The target was a FimD/PapC C-terminal domain-containing protein from Enterobacterales, possibly a single domain of it: MANYQVRSGSQLLLTLIHHGKPVPFGAIATLEENAAQVGSGIVGDNGRVYLSGMPPAGHVKIKWGNGANQQCTIRYQAPSDTPGQLVQADAVCL

The starting binder was a nanobody (VHH): QVQLQESGGGLVQAGGSLRLSCAVSGITFSLYHMYWYRQAPGKQRELVAIILSDGQTNYADSAKGRFTISRDNTKNTVYLQMDNLKPEDTAVYYCNADNDYGEYWGQGTQVTVSS

Modelled complex:
Amino acid sequence: MANYQVRSGSQLLLTLIHHGKPVPFGAIATLEENAAQVGSGIVGDNGRVYLSGMPPAGHVKIKWGNGANQQCTIRYQAPSDTPGQLVQADAVCL
Amino acid sequence: QVQLQESGGGLVQAGGSLRLSCAVSGITFSLYHMYWYRQAPGKQRELVAIILSDGQTNYADSAKGRFTISRDNTKNTVYLQMDNLKPEDTAVYYCNADNDYGEYWGQGTQVTVSS
């Protein structure tokens, strides 16, 4: 009998915009509702970040420095009833 | 006290390879994200590569396909393998550790790539 674990939660592919510009390469995206930092990702080129294992809703903090203008937060709410599907969206990060 | 000590820099001809190391002490290394930055004369410091505490990596476009970041949590060390080096890779390379609790920098190691 093979053990098979299916990754639960939503997969997000986000394009992050902050003050009209893409969030910089190297920014760290972290799910705030999980103190273990599950659901972390690295923002790549053009503000793109992939996150997996996301709960149905939550807040993602995006940080690329220690200043107040070097971080922002998005709120997301995944479509209900289809866990594990890829959600692709543009997000304004405030 | 926290110490980040880079090593492995030097003079190399174009097309050559170098491996940088950064030995870290004074923090719980496994909880930190690790970064390599570089700064060429007259230019701003730029991020080259990042490895998260969970092992995820990403690279600047100028480094993709040529550079590889890795970490060994048992040795508290982060590495940057640099292959197919070009004169434009000439810079001081800095190791950086960061998380929600603190940010620390090394003193840097010089990499010089001759044509």

The site lay mostly on strands of the target. It combined the hydrophobic side chains of F25, I28 and I42 with several glycines and with polar groups from S40, D45 and K63. Residues are numbered sequentially along each chain, with no antibody scheme applied. Every structure here was predicted, and every outcome was inferred from those models without any measurement.

In the starting model, the binder's CDR2 covered the hydrophobic residues: I50 and L52 lay against target I28 and I42, N58 rested on F25 and I42, and Q56 hydrogen-bonded to the backbone of S40. From the framework, L47 and A60 also met target F25, while K64 formed a salt bridge with target D45 and D61 sat near that same carboxylate. In CDR3, D100 paired with target K63. Each mutant of the binder was compared with its parent, the best design up to that point.

D100K ranked lower than the starting design. The mutation replaced the CDR3 carboxylate that paired with target K63 by another positive charge, and the mutant could not be placed confidently. Turning an attraction into a repulsion was the likely cause.

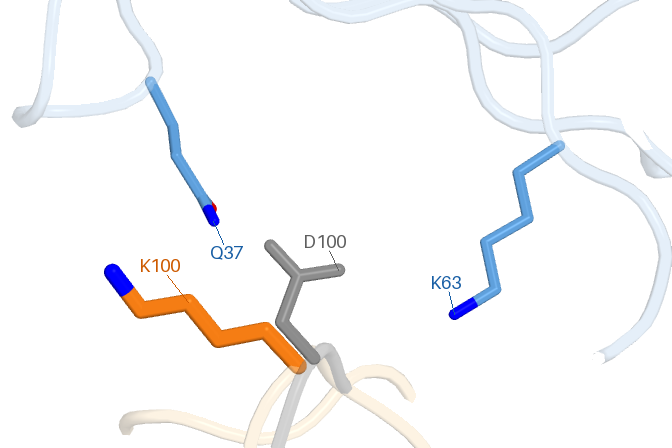
D100K is overlaid on the parent's pose near target Q37 and K63, with the old side chain gray, the new one orange and target residues blue. Each close-up shows one of several predicted models, with close polar atoms joined by dashes; a bond that most other predictions lack is treated as absent in the text.

Q56E underperformed in silico. The CDR2 glutamine had hydrogen-bonded to the backbone of target S40, whereas glutamate gave no reliable pose. Glutamate has nearly the same shape, but it cannot donate a hydrogen bond and is costly to strip of water, and either property may have mattered.

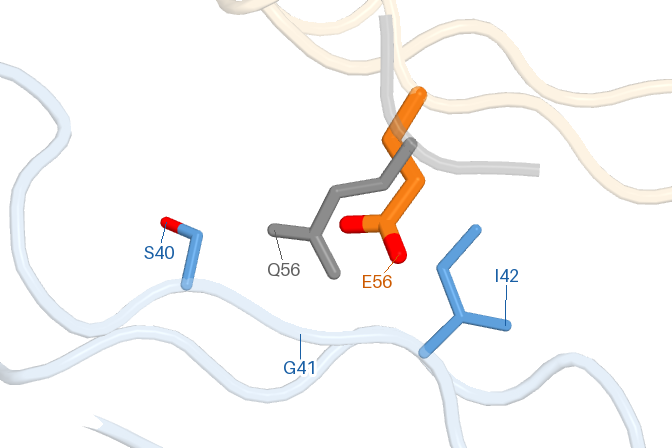
Q56E is shown with target S40, G41 and I42.

The double mutant Y59W and E103H came out behind in the prediction. In the parent, Y59 in CDR2 only grazed target F25, and E103 in CDR3 only grazed target N66. The mutant's placement was uncertain, and such marginal contacts neither explained the loss nor singled out one mutation.

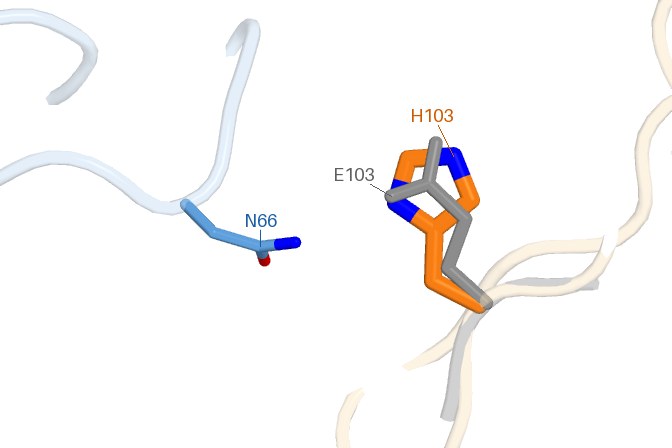
E103H is laid onto the parent's pose beside target N66.

With T57D and D100S together, predicted binding was reduced. T57 in CDR2 had made only light contact with target I42, while D100 had supplied the salt bridge to K63, and no convincing complex emerged without them. Serine cannot form that ion pair, which would fit the D100K result, but the new charge at 57 could also have been responsible.

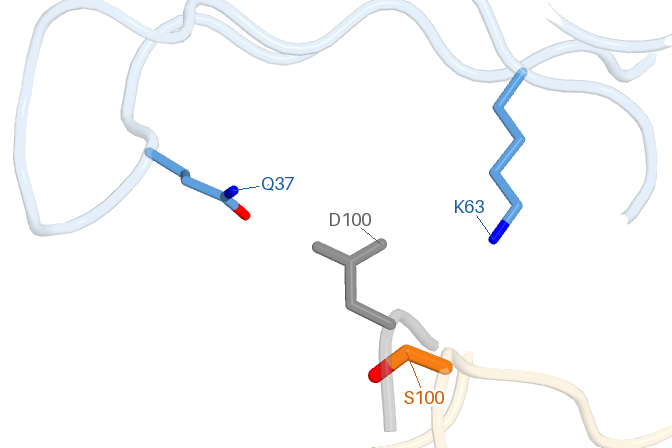
D100S is shown near target Q37 and K63.

N58S with Y59K left predicted binding about unchanged, so the starting design remained the parent. The shorter serine at 58 still lay against target I42 but no longer against F25, and lysine at 59 brushed F25 much as tyrosine had. Elsewhere, binder D100 gained a salt bridge with target K61. The loss and the gain may have offset each other.

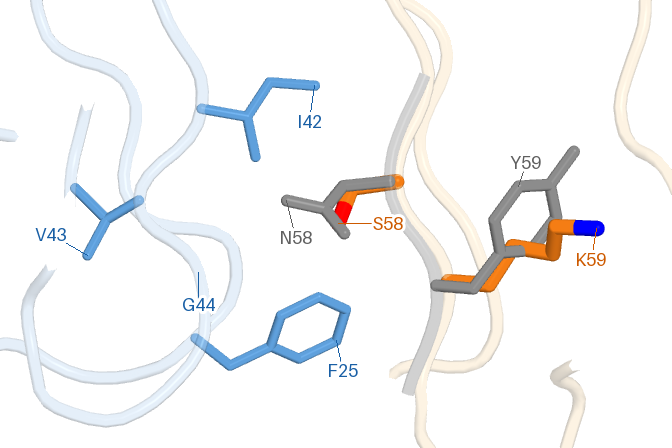
N58S and Y59K appear with target F25, I42, V43 and G44.

L52R ranked below the parent. This CDR2 leucine had sat against target I28 and I42, and with arginine the model found no dependable arrangement. Isoleucine side chains offer nothing to compensate a guanidinium charge, so the mutation probably spoiled a well-matched hydrophobic contact.

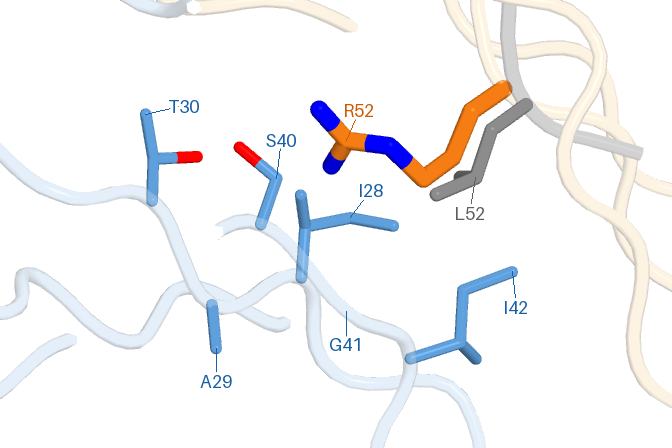
L52R is shown among target residues including I28, T30, S40 and I42.

N58T reduced predicted binding. Asparagine had spanned target F25 and I42, and the threonine mutant lacked a trustworthy pose. Threonine is shorter and branches close to the backbone, which may have made it a poor fit in a space that had accepted the unbranched serine, at least alongside Y59K.

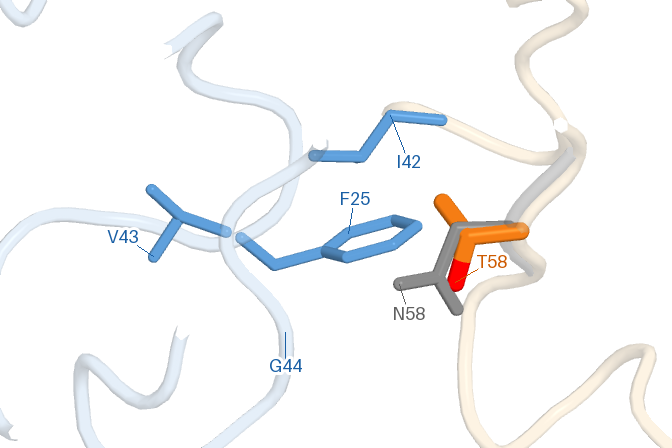
N58T is superimposed on the parent's pose with target F25, I42, V43 and G44.

D54N outperformed the starting design in silico and became the parent. The CDR2 aspartate had made no consistent contact, and the asparagine only skimmed target V38 and G39. The more substantial changes lay elsewhere: binder N58 gained a hydrogen bond to the backbone of target I42, and binder D61 settled against target D45 with a backbone hydrogen bond, while binder K64 lost its salt bridge to D45. Removing a negative charge from the loop may have let the nanobody seat itself differently, in which case the benefit was largely indirect.

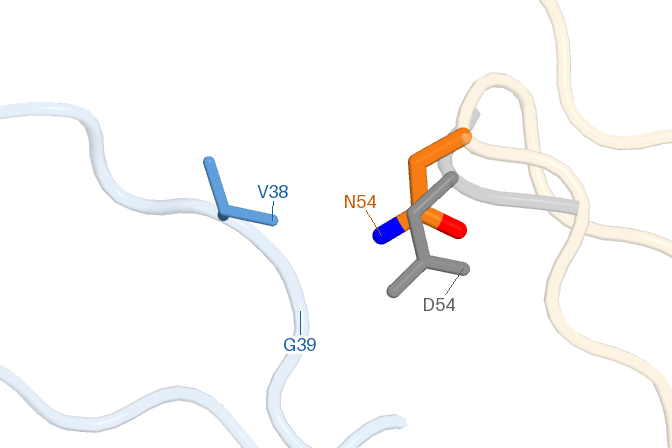
D54N is shown beside target V38 and G39.

N58S, made alone on this parent, ranked far lower. Asparagine here both lay against target F25 and I42 and bonded to the I42 backbone, and with serine the complex was no longer well defined. Serine was probably too short to do both jobs. Its earlier tolerance may reflect a parent that had no such hydrogen bond to lose, although the accompanying Y59K could also have compensated.

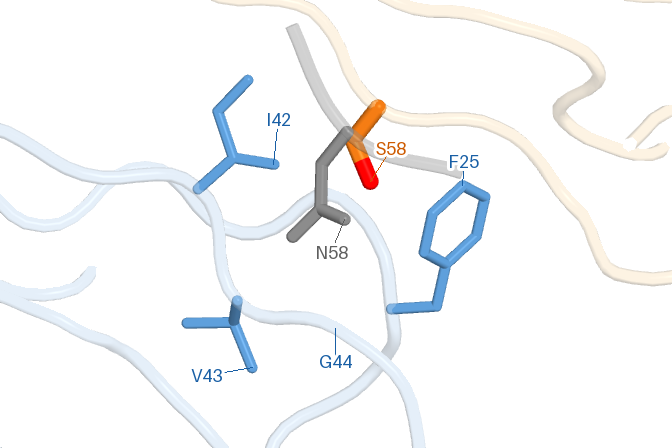
N58S appears with target F25, I42, V43 and G44.

Q56I and Y59I together improved predicted binding, and both were carried forward. In this parent, Q56 only skirted the target stretch from G39 to I42, whereas isoleucine made close contact with S40 and I42. At 59, tyrosine had lightly touched target F25 and D45, and isoleucine kept only the glancing contact with F25. The added nonpolar contact at 56 was the most visible change, but this mutant alone could not assign the credit.

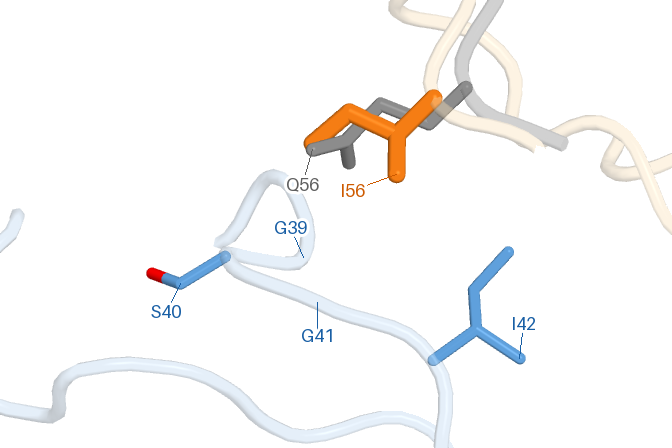
Q56I is shown along target G39, S40, G41 and I42.

S53L ranked about level with the parent and was not kept. The CDR2 serine had no regular partner on the target, while leucine reached V38. That extra hydrophobic contact, off to the side of the main site, apparently added little.

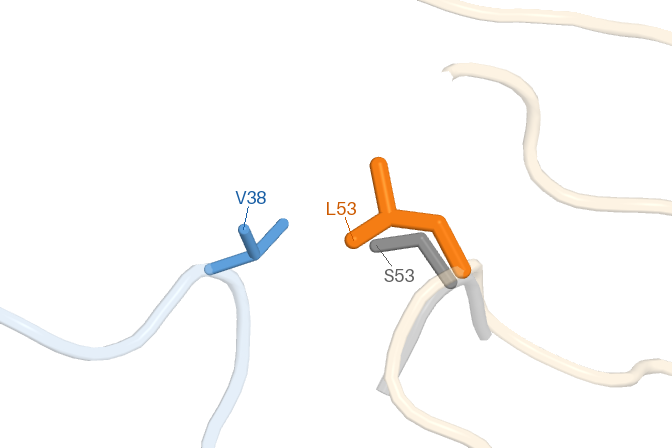
S53L is shown next to target V38.

The pair I50W and L52W came out far behind in the prediction. I50 had rested on target I42 and L52 on both I28 and I42, and the double tryptophan could not be positioned with any confidence. The side chains were still hydrophobic, so the likelier problem was size, with indole rings crowding a space that aliphatic residues had filled. The share of each mutation was not resolved.

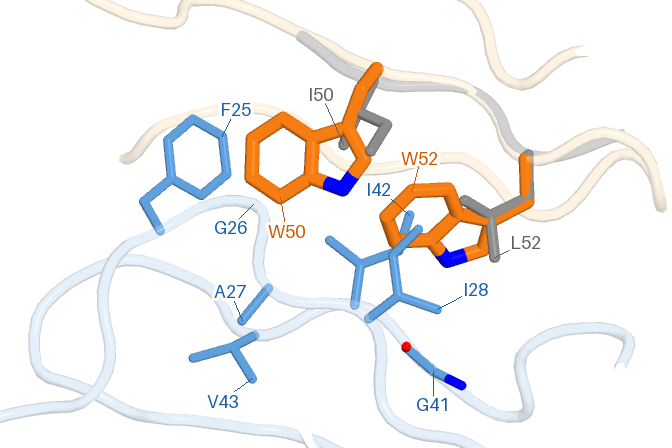
I50W and L52W are overlaid on the parent's pose near target residues including F25, I28 and I42.

The reversion I56Q made no real difference to predicted binding, and the parent kept its isoleucine. Glutamine gave up the packing against target S40 and I42 but recovered the hydrogen bond to the S40 backbone, so the two interactions seemed roughly interchangeable. Because this mutant still carried Y59I, it suggested that the earlier joint gain owed more to position 59, for reasons the sparse contacts there did not reveal.

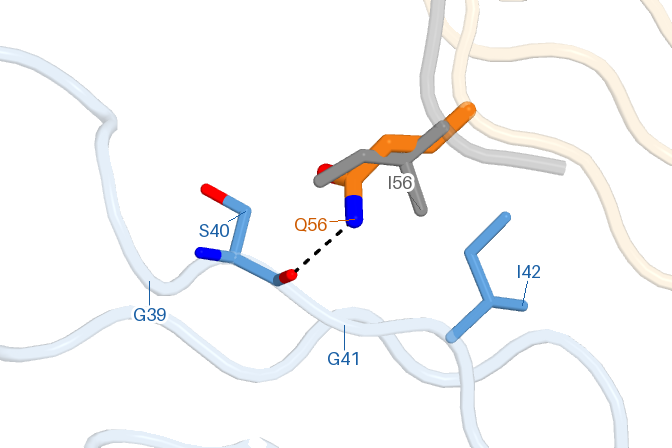
I56Q appears alongside target G39, S40, G41 and I42.

With L52Y, predicted binding was greatly reduced. Leucine's contacts with target I28 and I42 gave way to a model with no settled orientation. Tyrosine is larger and more rigid and ends in a hydroxyl. Taken with the arginine and tryptophan mutants, the result suggested that this position needed a side chain that was compact as well as nonpolar.

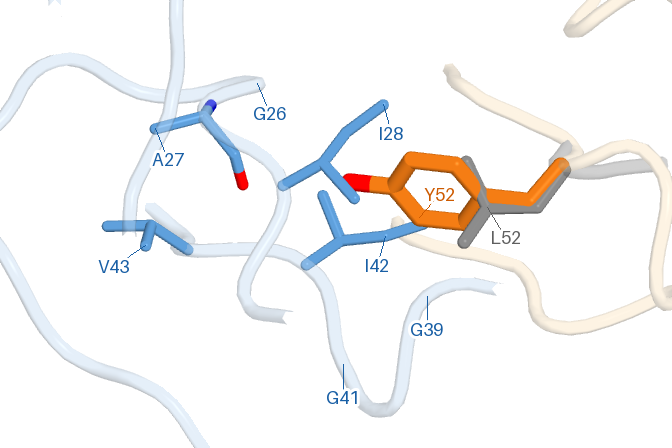
L52Y is laid onto the parent's pose among target residues including I28, G39, G41 and I42.

N58M underperformed by a wide margin in silico. No credible pose replaced the one in which asparagine met target F25 and I42. Methionine could in principle cover those side chains, but it has no amide to bond with the I42 backbone. Alongside the serine and threonine results, this pointed to a need for both the shape and the polarity of asparagine.

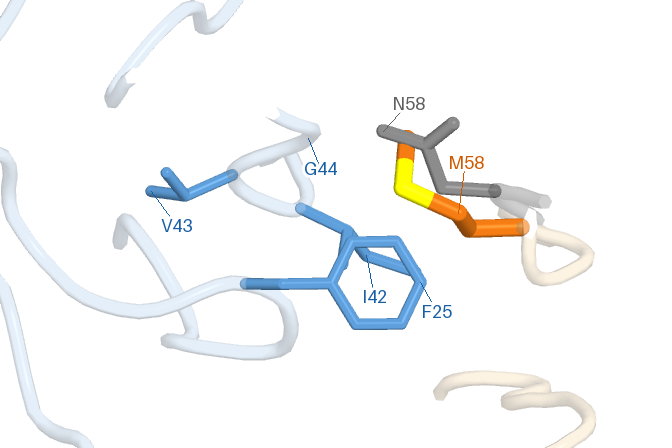
N58M is shown with target F25, I42, V43 and G44.

T57W came out ahead in the prediction and became the parent. Threonine had been at the very limit of contact with target I42, and so was tryptophan. The contacts therefore did not explain the gain; an effect on the conformation of CDR2 was possible but remained a guess.

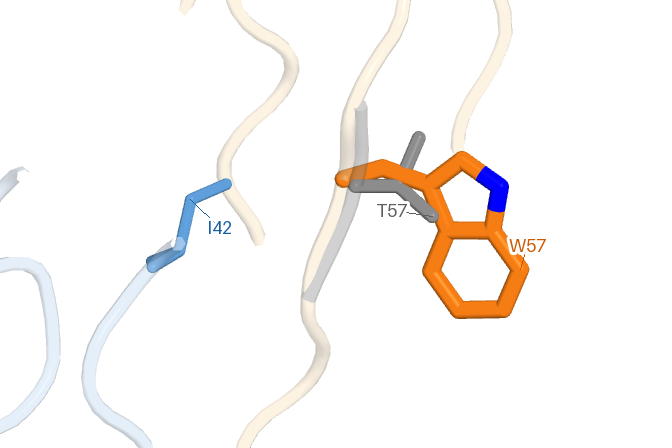
T57W is shown beside target I42.

Y35F ranked lower and was dropped. The CDR1 tyrosine had just reached target I28, while phenylalanine made no persistent contact, although binder I50 now lay against I28. Since the two residues differ only by a hydroxyl, that group may have supported the edge of the interface or the nanobody's own local structure.

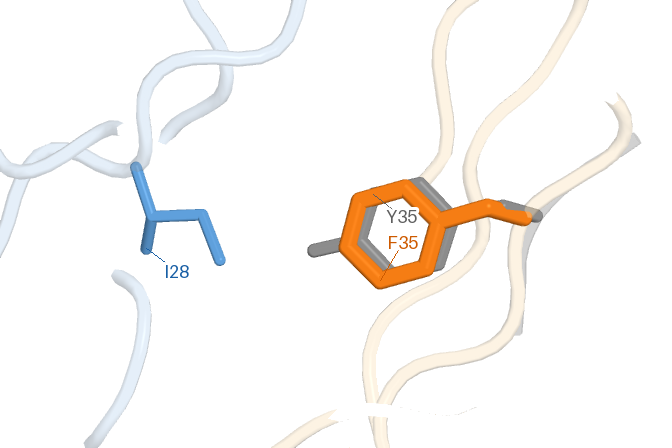
Y35F is shown near target I28.

The best design overall carried D54N, Q56I, T57W and Y59I, all in CDR2: QVQLQESGGGLVQAGGSLRLSCAVSGITFSLYHMYWYRQAPGKQRELVAIILSNGIWNIADSAKGRFTISRDNTKNTVYLQMDNLKPEDTAVYYCNADNDYGEYWGQGTQVTVSS

It ranked far higher than the starting nanobody, though its interface was predicted with only moderate confidence.

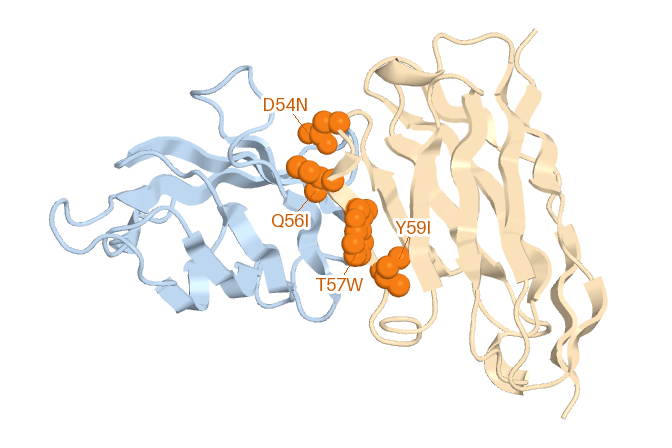
The whole final complex is shown with the target pale blue, the binder pale orange and the side chains that differ from the start as orange spheres.

Taken together, the predictions favored a binder that covered target F25, I28 and I42 with modestly sized side chains. In the final model, binder I50 and L52 lay on I42, L52 and H33 on I28, and L47 and A60 on F25. Asparagine was preferred at 58, where it touched both F25 and I42 and hydrogen-bonded to the target backbone. Around this core, binder D61 met target D45, an acidic residue at 100 paired with target K63, and tyrosine did better than phenylalanine at 35.

The rest of CDR2 offered more freedom. The models favored neutral asparagine over aspartate at 54, accepted either isoleucine or glutamine at 56, and preferred tryptophan at 57 and probably isoleucine at 59, though neither of those made much contact. They disfavored arginine or tyrosine at 52, paired tryptophans at 50 and 52, a negative charge at 56, a positive charge at 100, and replacement of N58, especially once its hydrogen bond to the target backbone had formed.